Substitutions in a minibinder against a YolD-like protein

The target was a YolD-like family protein from Halanaerobiaceae.

Target sequence: MLKDRGNKKWTGLMLTEHRKALRKIWEHRNDIDKPVLDEQQLERLDILIKEAIRDQFKVKMVYYDQRRLYELEGKVSIKGSSLYLDNKSLDKDNIIDLVLI

Starting binder sequence: DIEYEEERRFTIYRRNDDDDDEYEVEQYSYALITIYRIRGRYYLDSSILILKPRGLDIYAVTAVGNSIEDALENLKEAIKREVGVDVVRIVEEQ

Predicted structure:
Amino acid sequence: MLKDRGNKKWTGLMLTEHRKALRKIWEHRNDIDKPVLDEQQLERLDILIKEAIRDQFKVKMVYYDQRRLYELEGKVSIKGSSLYLDNKSLDKDNIIDLVLI
Amino acid sequence: DIEYEEERRFTIYRRNDDDDDEYEVEQYSYALITIYRIRGRYYLDSSILILKPRGLDIYAVTAVGNSIEDALENLKEAIKREVGVDVVRIVEEQ
């Protein structure tokens, strides 16, 4: 046990562990569950993805990643069996919304 | 050593015999195909977009032939084996 050389050292150890806990809470304060899309919304997205790839449109998308939503912009492409936005590999199931621009 | 490489865009048509018209041909999917040549043989690396009830899937299917046309015919058989679809035509897009 760290012996008391003043409240500052023990307070520092408690503050470090407390600060880690608070940082974790703060970092997750805006976490959300993945939005659930109905069948019509999913079909619309699939058509837009196909059009964006086929006609090489630039897109703006809402993408779910690690409990957060992000607005991303770029060109959608495919290679092998994978979907990309520019150089970022995407999970199609995490695309929430898409607009051709 | 790759002697030739080009990326081309195709529409894939399949036979649909569950519709009102028997043997109806329909547009099935879009394909982005990288065509390259090594030692006189043409290779197709195809990314095929397929709409399913759950959503859009992407399949990687390859084929090889003695010409681009031959390789495309072999791609039809590869799609049948790997995806389970009877392809009627693979038509290059403008």

Every structure and binding outcome described here was predicted by computation, and none was measured.

The first mutant, with the starting design as parent, was S47T in the binder's third strand. The serine had rested against target I78 and hydrogen-bonded to the backbone of target G80. Computed binding went down sharply, and no reliable complex emerged. Threonine keeps the hydroxyl but adds a methyl group, for which there was probably no room so near the target backbone.

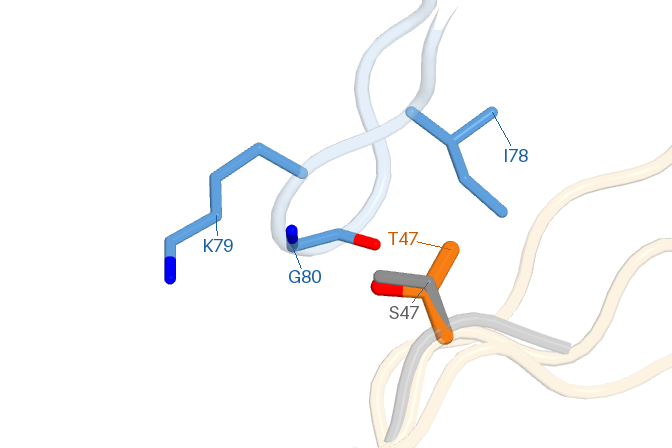
S47T overlaid on the parent's pose near target I78, K79 and G80, with the old side chain gray, the new one orange and target residues blue. Here and below, any dashes link polar atoms that lie close in one sampled model; a bond that most other predictions lack is treated as absent in the text.

Y30D+S47M changed the same serine along with a second-strand tyrosine that had leaned on target I53 and R54. The pair gave a large predicted loss, leaving the binder without a credible placement. Methionine could not supply the serine's hydrogen bond, and aspartate offered little to cover an isoleucine, so either could have been responsible.

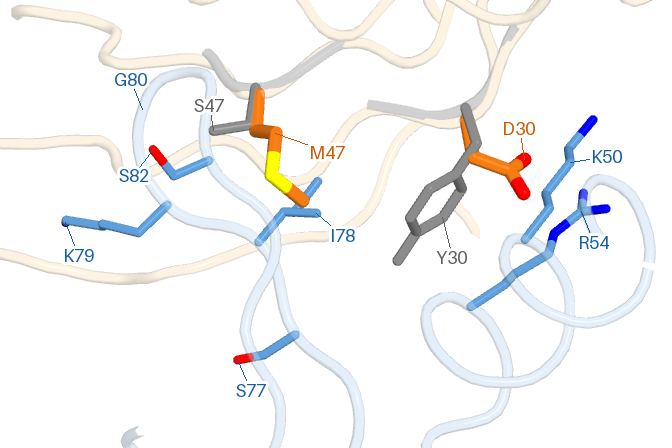
Y30D+S47M superimposed on the parent's pose, with target K50, R54, I78 and G80.

In L51R+A60M, the third-strand leucine had touched target D46, and the fourth-strand alanine had sat against target G80 and S81. This mutant was far inferior by the score, and its pose was uncertain. Arginine might have suited the aspartate, which made crowding by methionine a plausible cause, though the two effects were not separated.

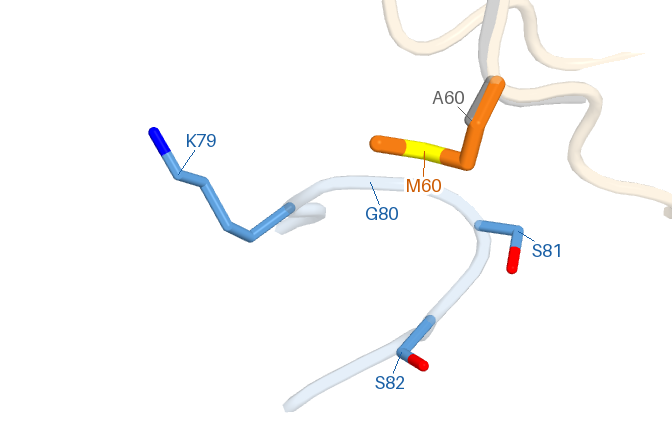
A60M laid onto the parent's pose beside target K79 through S82.

R9E+E93A altered two charged binder residues. R9, in the first strand, had contacted target Q56, while E93, in a loop, had formed a salt bridge with target R54. Computed binding fell steeply, and no dependable contacts could be read. Losing the bridge or reversing the charge at position 9 may have loosened the hold on the end of the target helix.

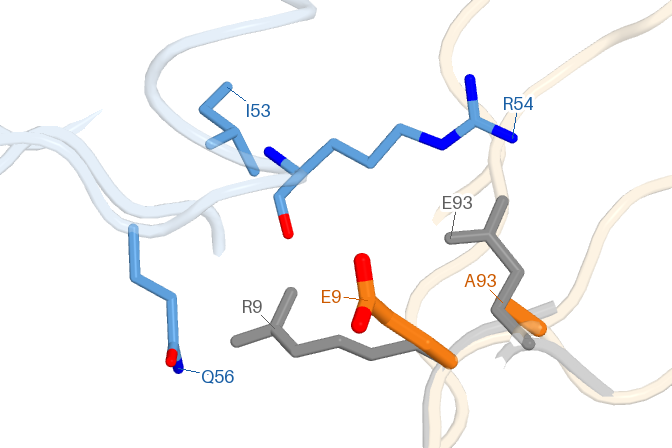
R9E+E93A on the parent's pose, near target I53, R54 and Q56.

Y30H+I58T replaced the tyrosine beside target I53 and R54 and a fourth-strand isoleucine nestled among target I78, S81 and L83. The predicted loss was large, with no settled arrangement of the two chains. Both substitutions were smaller and more polar, and probably left hydrophobic target surface poorly covered.

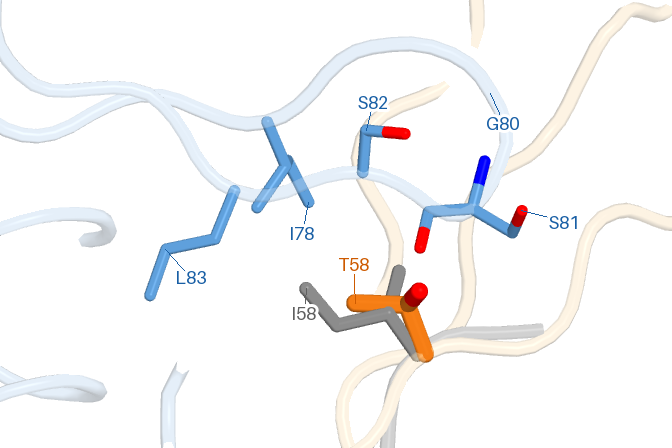
I58T overlaid on the parent's pose among target I78, S81 and L83.

T11H+A60N combined a change to a first-strand threonine, which had only grazed target R54, with one to the alanine facing target G80 and S81. By the score it was much inferior to the parent. The binder could not be placed reliably, perhaps because asparagine was too big to lie against the target loop, although histidine may have contributed.

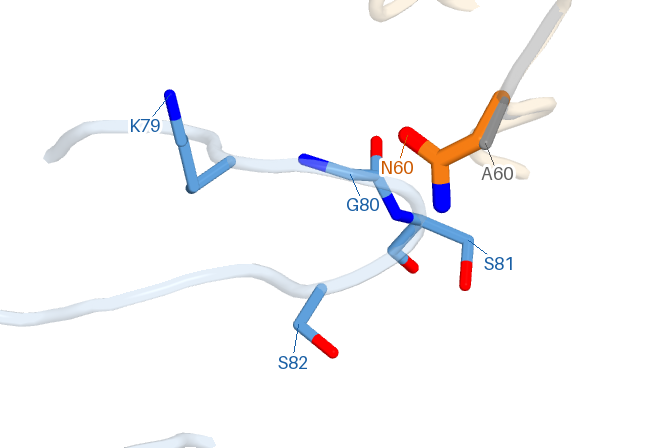
A60N on the parent's pose, next to target G80 and S81.

S47N put an amide in place of the hydroxyl at the binder position that met target I78 and the G80 backbone. Computed binding dropped a long way, and the complex was poorly defined. Asparagine and threonine can both form hydrogen bonds, so their shared result suggested that serine's size and geometry mattered as well as its polarity.

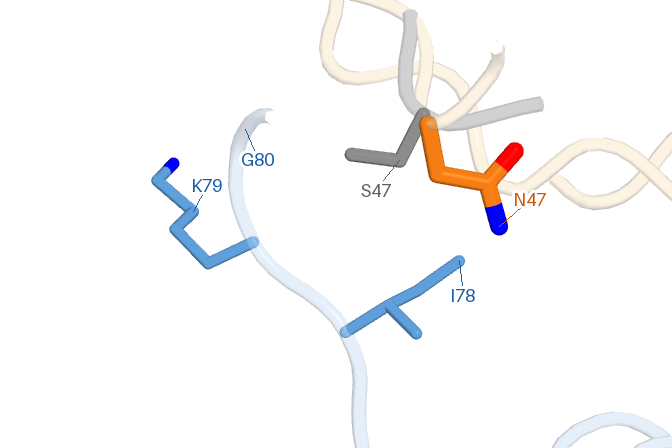
S47N superimposed on the parent's pose by target I78, K79 and G80.

T34N+L51V changed a second-strand threonine with no lasting target contact and shortened the leucine beside target D46. Computed binding was essentially unchanged, and the parent was kept. Binder N34 stayed out of contact, V51 touched target K50 instead, and binder E93 stopped packing against target R54. Position 51 apparently tolerated a smaller hydrophobic side chain.

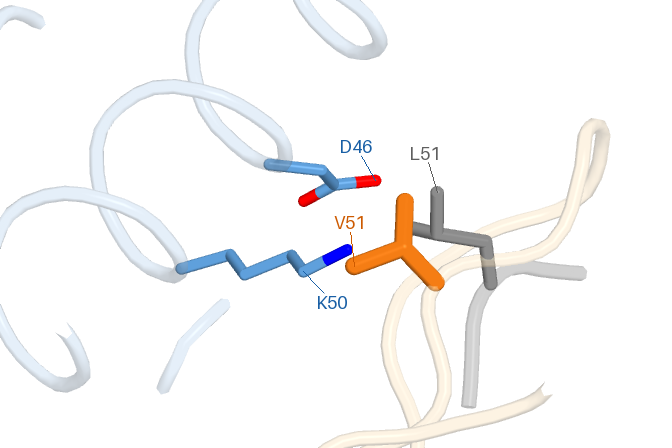
L51V with target D46 and K50.

L56Q+A60L involved two fourth-strand residues. The leucine had lain against target D46, I49 and K92, with a backbone hydrogen bond to D46, and the alanine against target G80 and S81. A large predicted loss followed, without a trustworthy pose. Glutamine may have weakened a hydrophobic contact, while leucine may have overfilled the alanine's space.

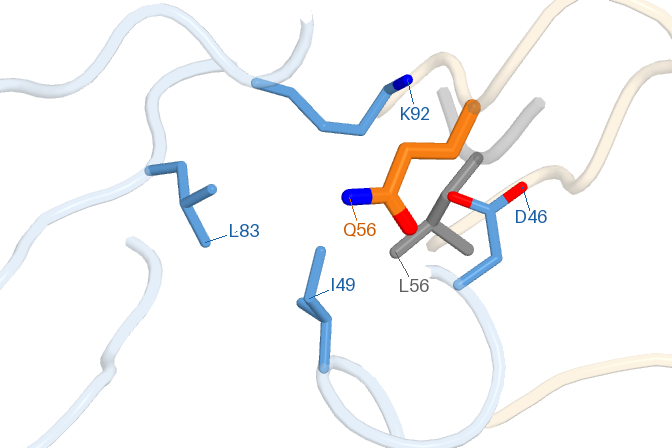
L56Q laid onto the parent's pose among target D46, I49, L83 and K92.

L56D changed that leucine alone, at its contact with target D46, I49 and K92. The mutant proved far inferior by the score, and no convincing interface was modelled. Aspartate would both withdraw nonpolar contact from target I49 and bring a negative charge near target D46, a likely double penalty.

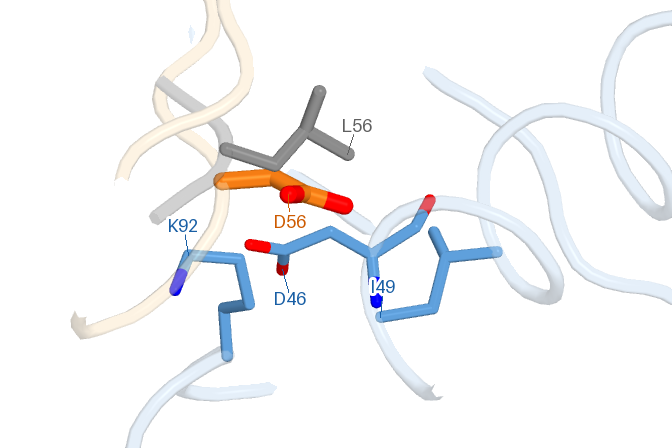
L56D on the parent's pose, with target D46, I49 and K92.

Y30D+R54K replaced the tyrosine that had covered target I53 and R54, together with the binder's own R54, a loop residue with no stable target contact. Computed binding went down, though less than with Y30D+S47M, and the pose was again uncertain. Since the arginine-to-lysine change was conservative, putting aspartate beside a hydrophobic residue seemed the likelier cause.

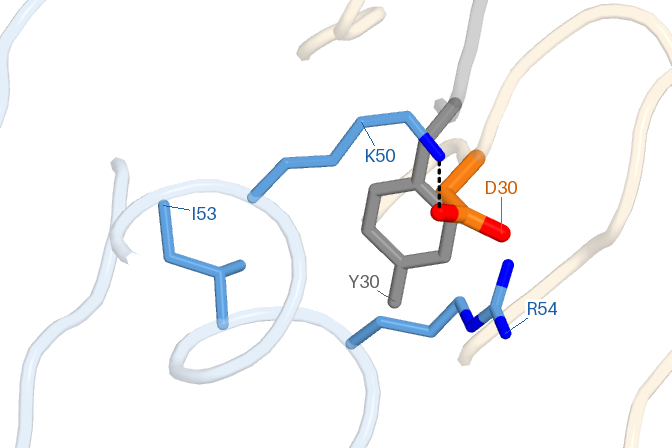
Y30D near target K50, I53 and R54.

Y30K+I58F placed lysine where tyrosine had met target I53 and R54, and phenylalanine where isoleucine had met target I78, S81 and L83. The result was a heavy predicted loss with no clear docking position. Lysine may have been repelled by the basic target helix, or the rigid ring may have fitted badly in the isoleucine's place.

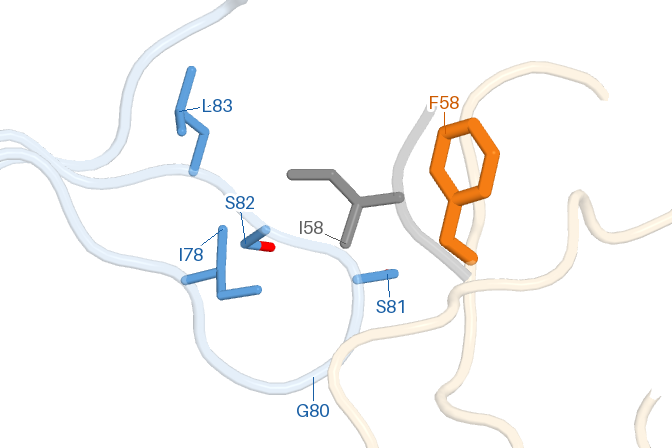
I58F overlaid on the parent's pose near target I78, S81 and L83.

A60E was a single substitution of the alanine that lay against target G80 and S81. It sent computed binding far down and yielded no reliable complex. A change at this position was therefore sufficient for a predicted loss, probably because the close approach of the loop left no space for a long, charged side chain.

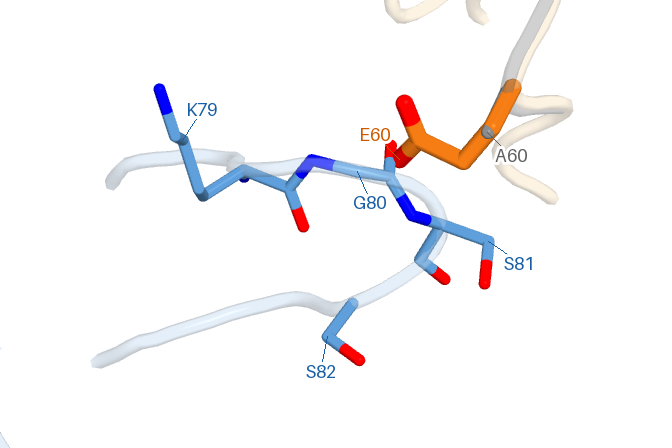
A60E superimposed on the parent's pose beside target K79 through S82.

L49N+L51I changed two third-strand leucines, the first in contact with target K50, I53 and I78 and the second with target D46. The mutant was greatly inferior by the score, and its contacts could not be assigned. Given the earlier tolerance of valine at binder position 51, suspicion fell mainly on placing polar asparagine between two target isoleucines.

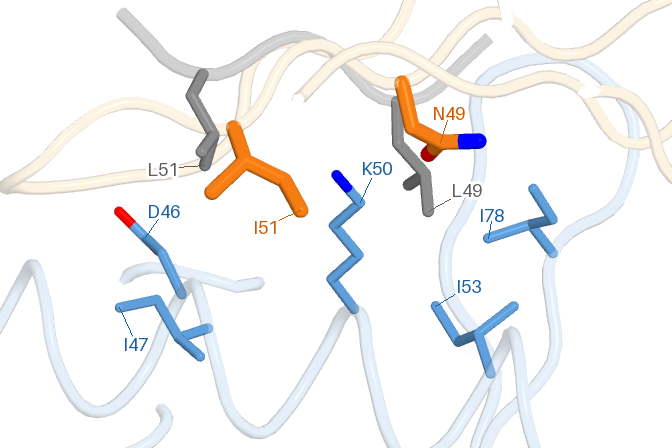
L49N+L51I on the parent's pose, with target D46, K50, I53 and I78.

A60F exchanged the methyl group facing target G80 and S81 for an aromatic side chain. The predicted loss was large, and the binder found no well-defined position. With uncharged phenylalanine faring like glutamate, and methionine, asparagine and leucine all appearing in losing pairs, excess size was the simplest explanation.

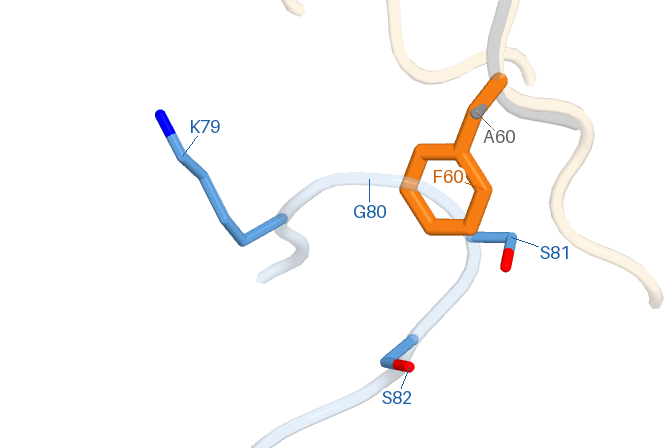
A60F laid onto the parent's pose next to target G80 and S81.

L32V shortened a second-strand leucine that had touched target I78. Computed binding went up, and this mutant replaced the starting design as parent. Valine kept the contact with target I78, while binder E93 ceased to pack against target R54. The contacts did not explain the predicted gain, though valine's preference for strands may have helped.

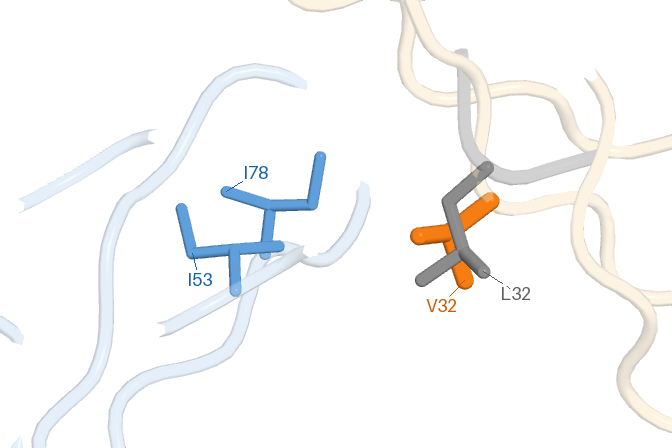
L32V beside target I53 and I78.

Q27E+Y36R, built on the L32V parent, changed two second-strand residues that had made no consistent contact with the target. It was superior by the score and became the parent. Binder E27 formed a salt bridge with target R54, whereas binder R36 lay near the similarly charged target K79. The bridge may have outweighed that repulsion, but neither substitution was tested alone.

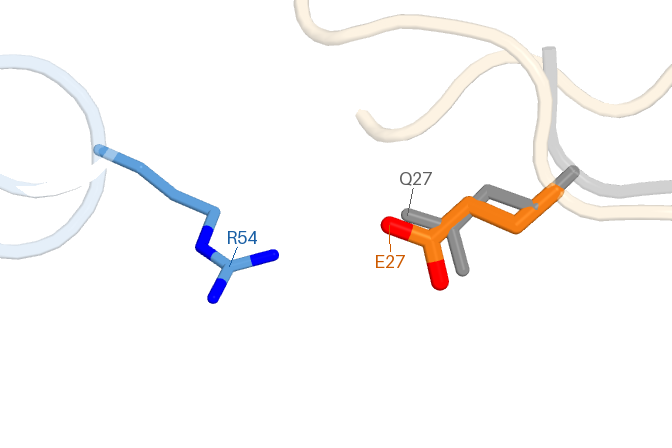
Q27E with target R54.

E27K+Y30L reversed the charge of the glutamate bridging to target R54 and put leucine in place of the tyrosine on target I53 and R54. It brought a large predicted gain, and both substitutions were kept. Binder K27 had no persistent contact, and L30 rested on target K50 and I53. Binder R9 now packed against target I53 and R54 but gave up a hydrogen bond to the I53 backbone, and binder S47 reached target K79. Packing was lost between binder L49 and target I53, and between binder L56 and target K92.

Leucine perhaps fitted the helix better than tyrosine while keeping the nonpolar character that aspartate, histidine and lysine lacked. Its share of the gain could not be separated from that of E27K, but the salt bridge from position 27 was evidently dispensable in this combination.

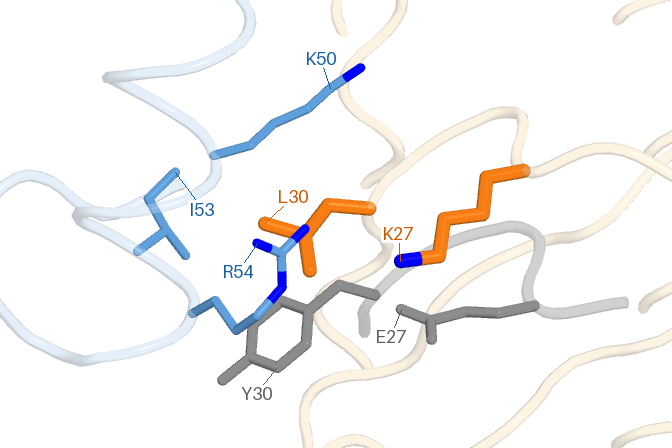
E27K+Y30L near target K50, I53 and R54.

The best design overall carried Q27K+Y30L+L32V+Y36R relative to the start. It was far superior to the starting design by the score, and its interface was predicted with confidence.

Final binder sequence: DIEYEEERRFTIYRRNDDDDDEYEVEKYSLAVITIRRIRGRYYLDSSILILKPRGLDIYAVTAVGNSIEDALENLKEAIKREVGVDVVRIVEEQ

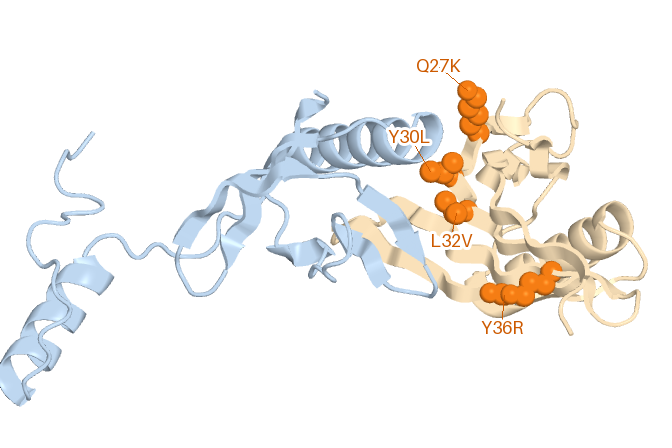
The whole final complex, with the target pale blue, the binder pale orange and the side chains that differ from the start as orange spheres.

Taken together, the predictions favored small residues against the target loop at G80 and S81: serine at binder position 47, for its hydrogen bond to the G80 backbone, and alanine at 60. Around these they favored aliphatic side chains. In the final model, binder V32 and I58 covered target I78, with I58 extending to target L83. Along the target helix, binder L30 met K50 and I53, binder L49 met I49 and K50, and binder L51 and L56 both met D46. Position 51 also appeared to accept valine.

Polar contacts completed that model. Binder R9 and E93 lay against target R54, while target K92 made a salt bridge with binder D57 and a backbone hydrogen bond with binder L56. The case for any particular charge at binder positions 27 and 36 remained weak. The predictions argued most directly against enlarging binder S47 or A60 and against an acid at 56. On the less certain evidence of paired substitutions, they also favored avoiding charged or strongly polar residues at 30 and 49, keeping isoleucine at 58, and preserving R9 and E93.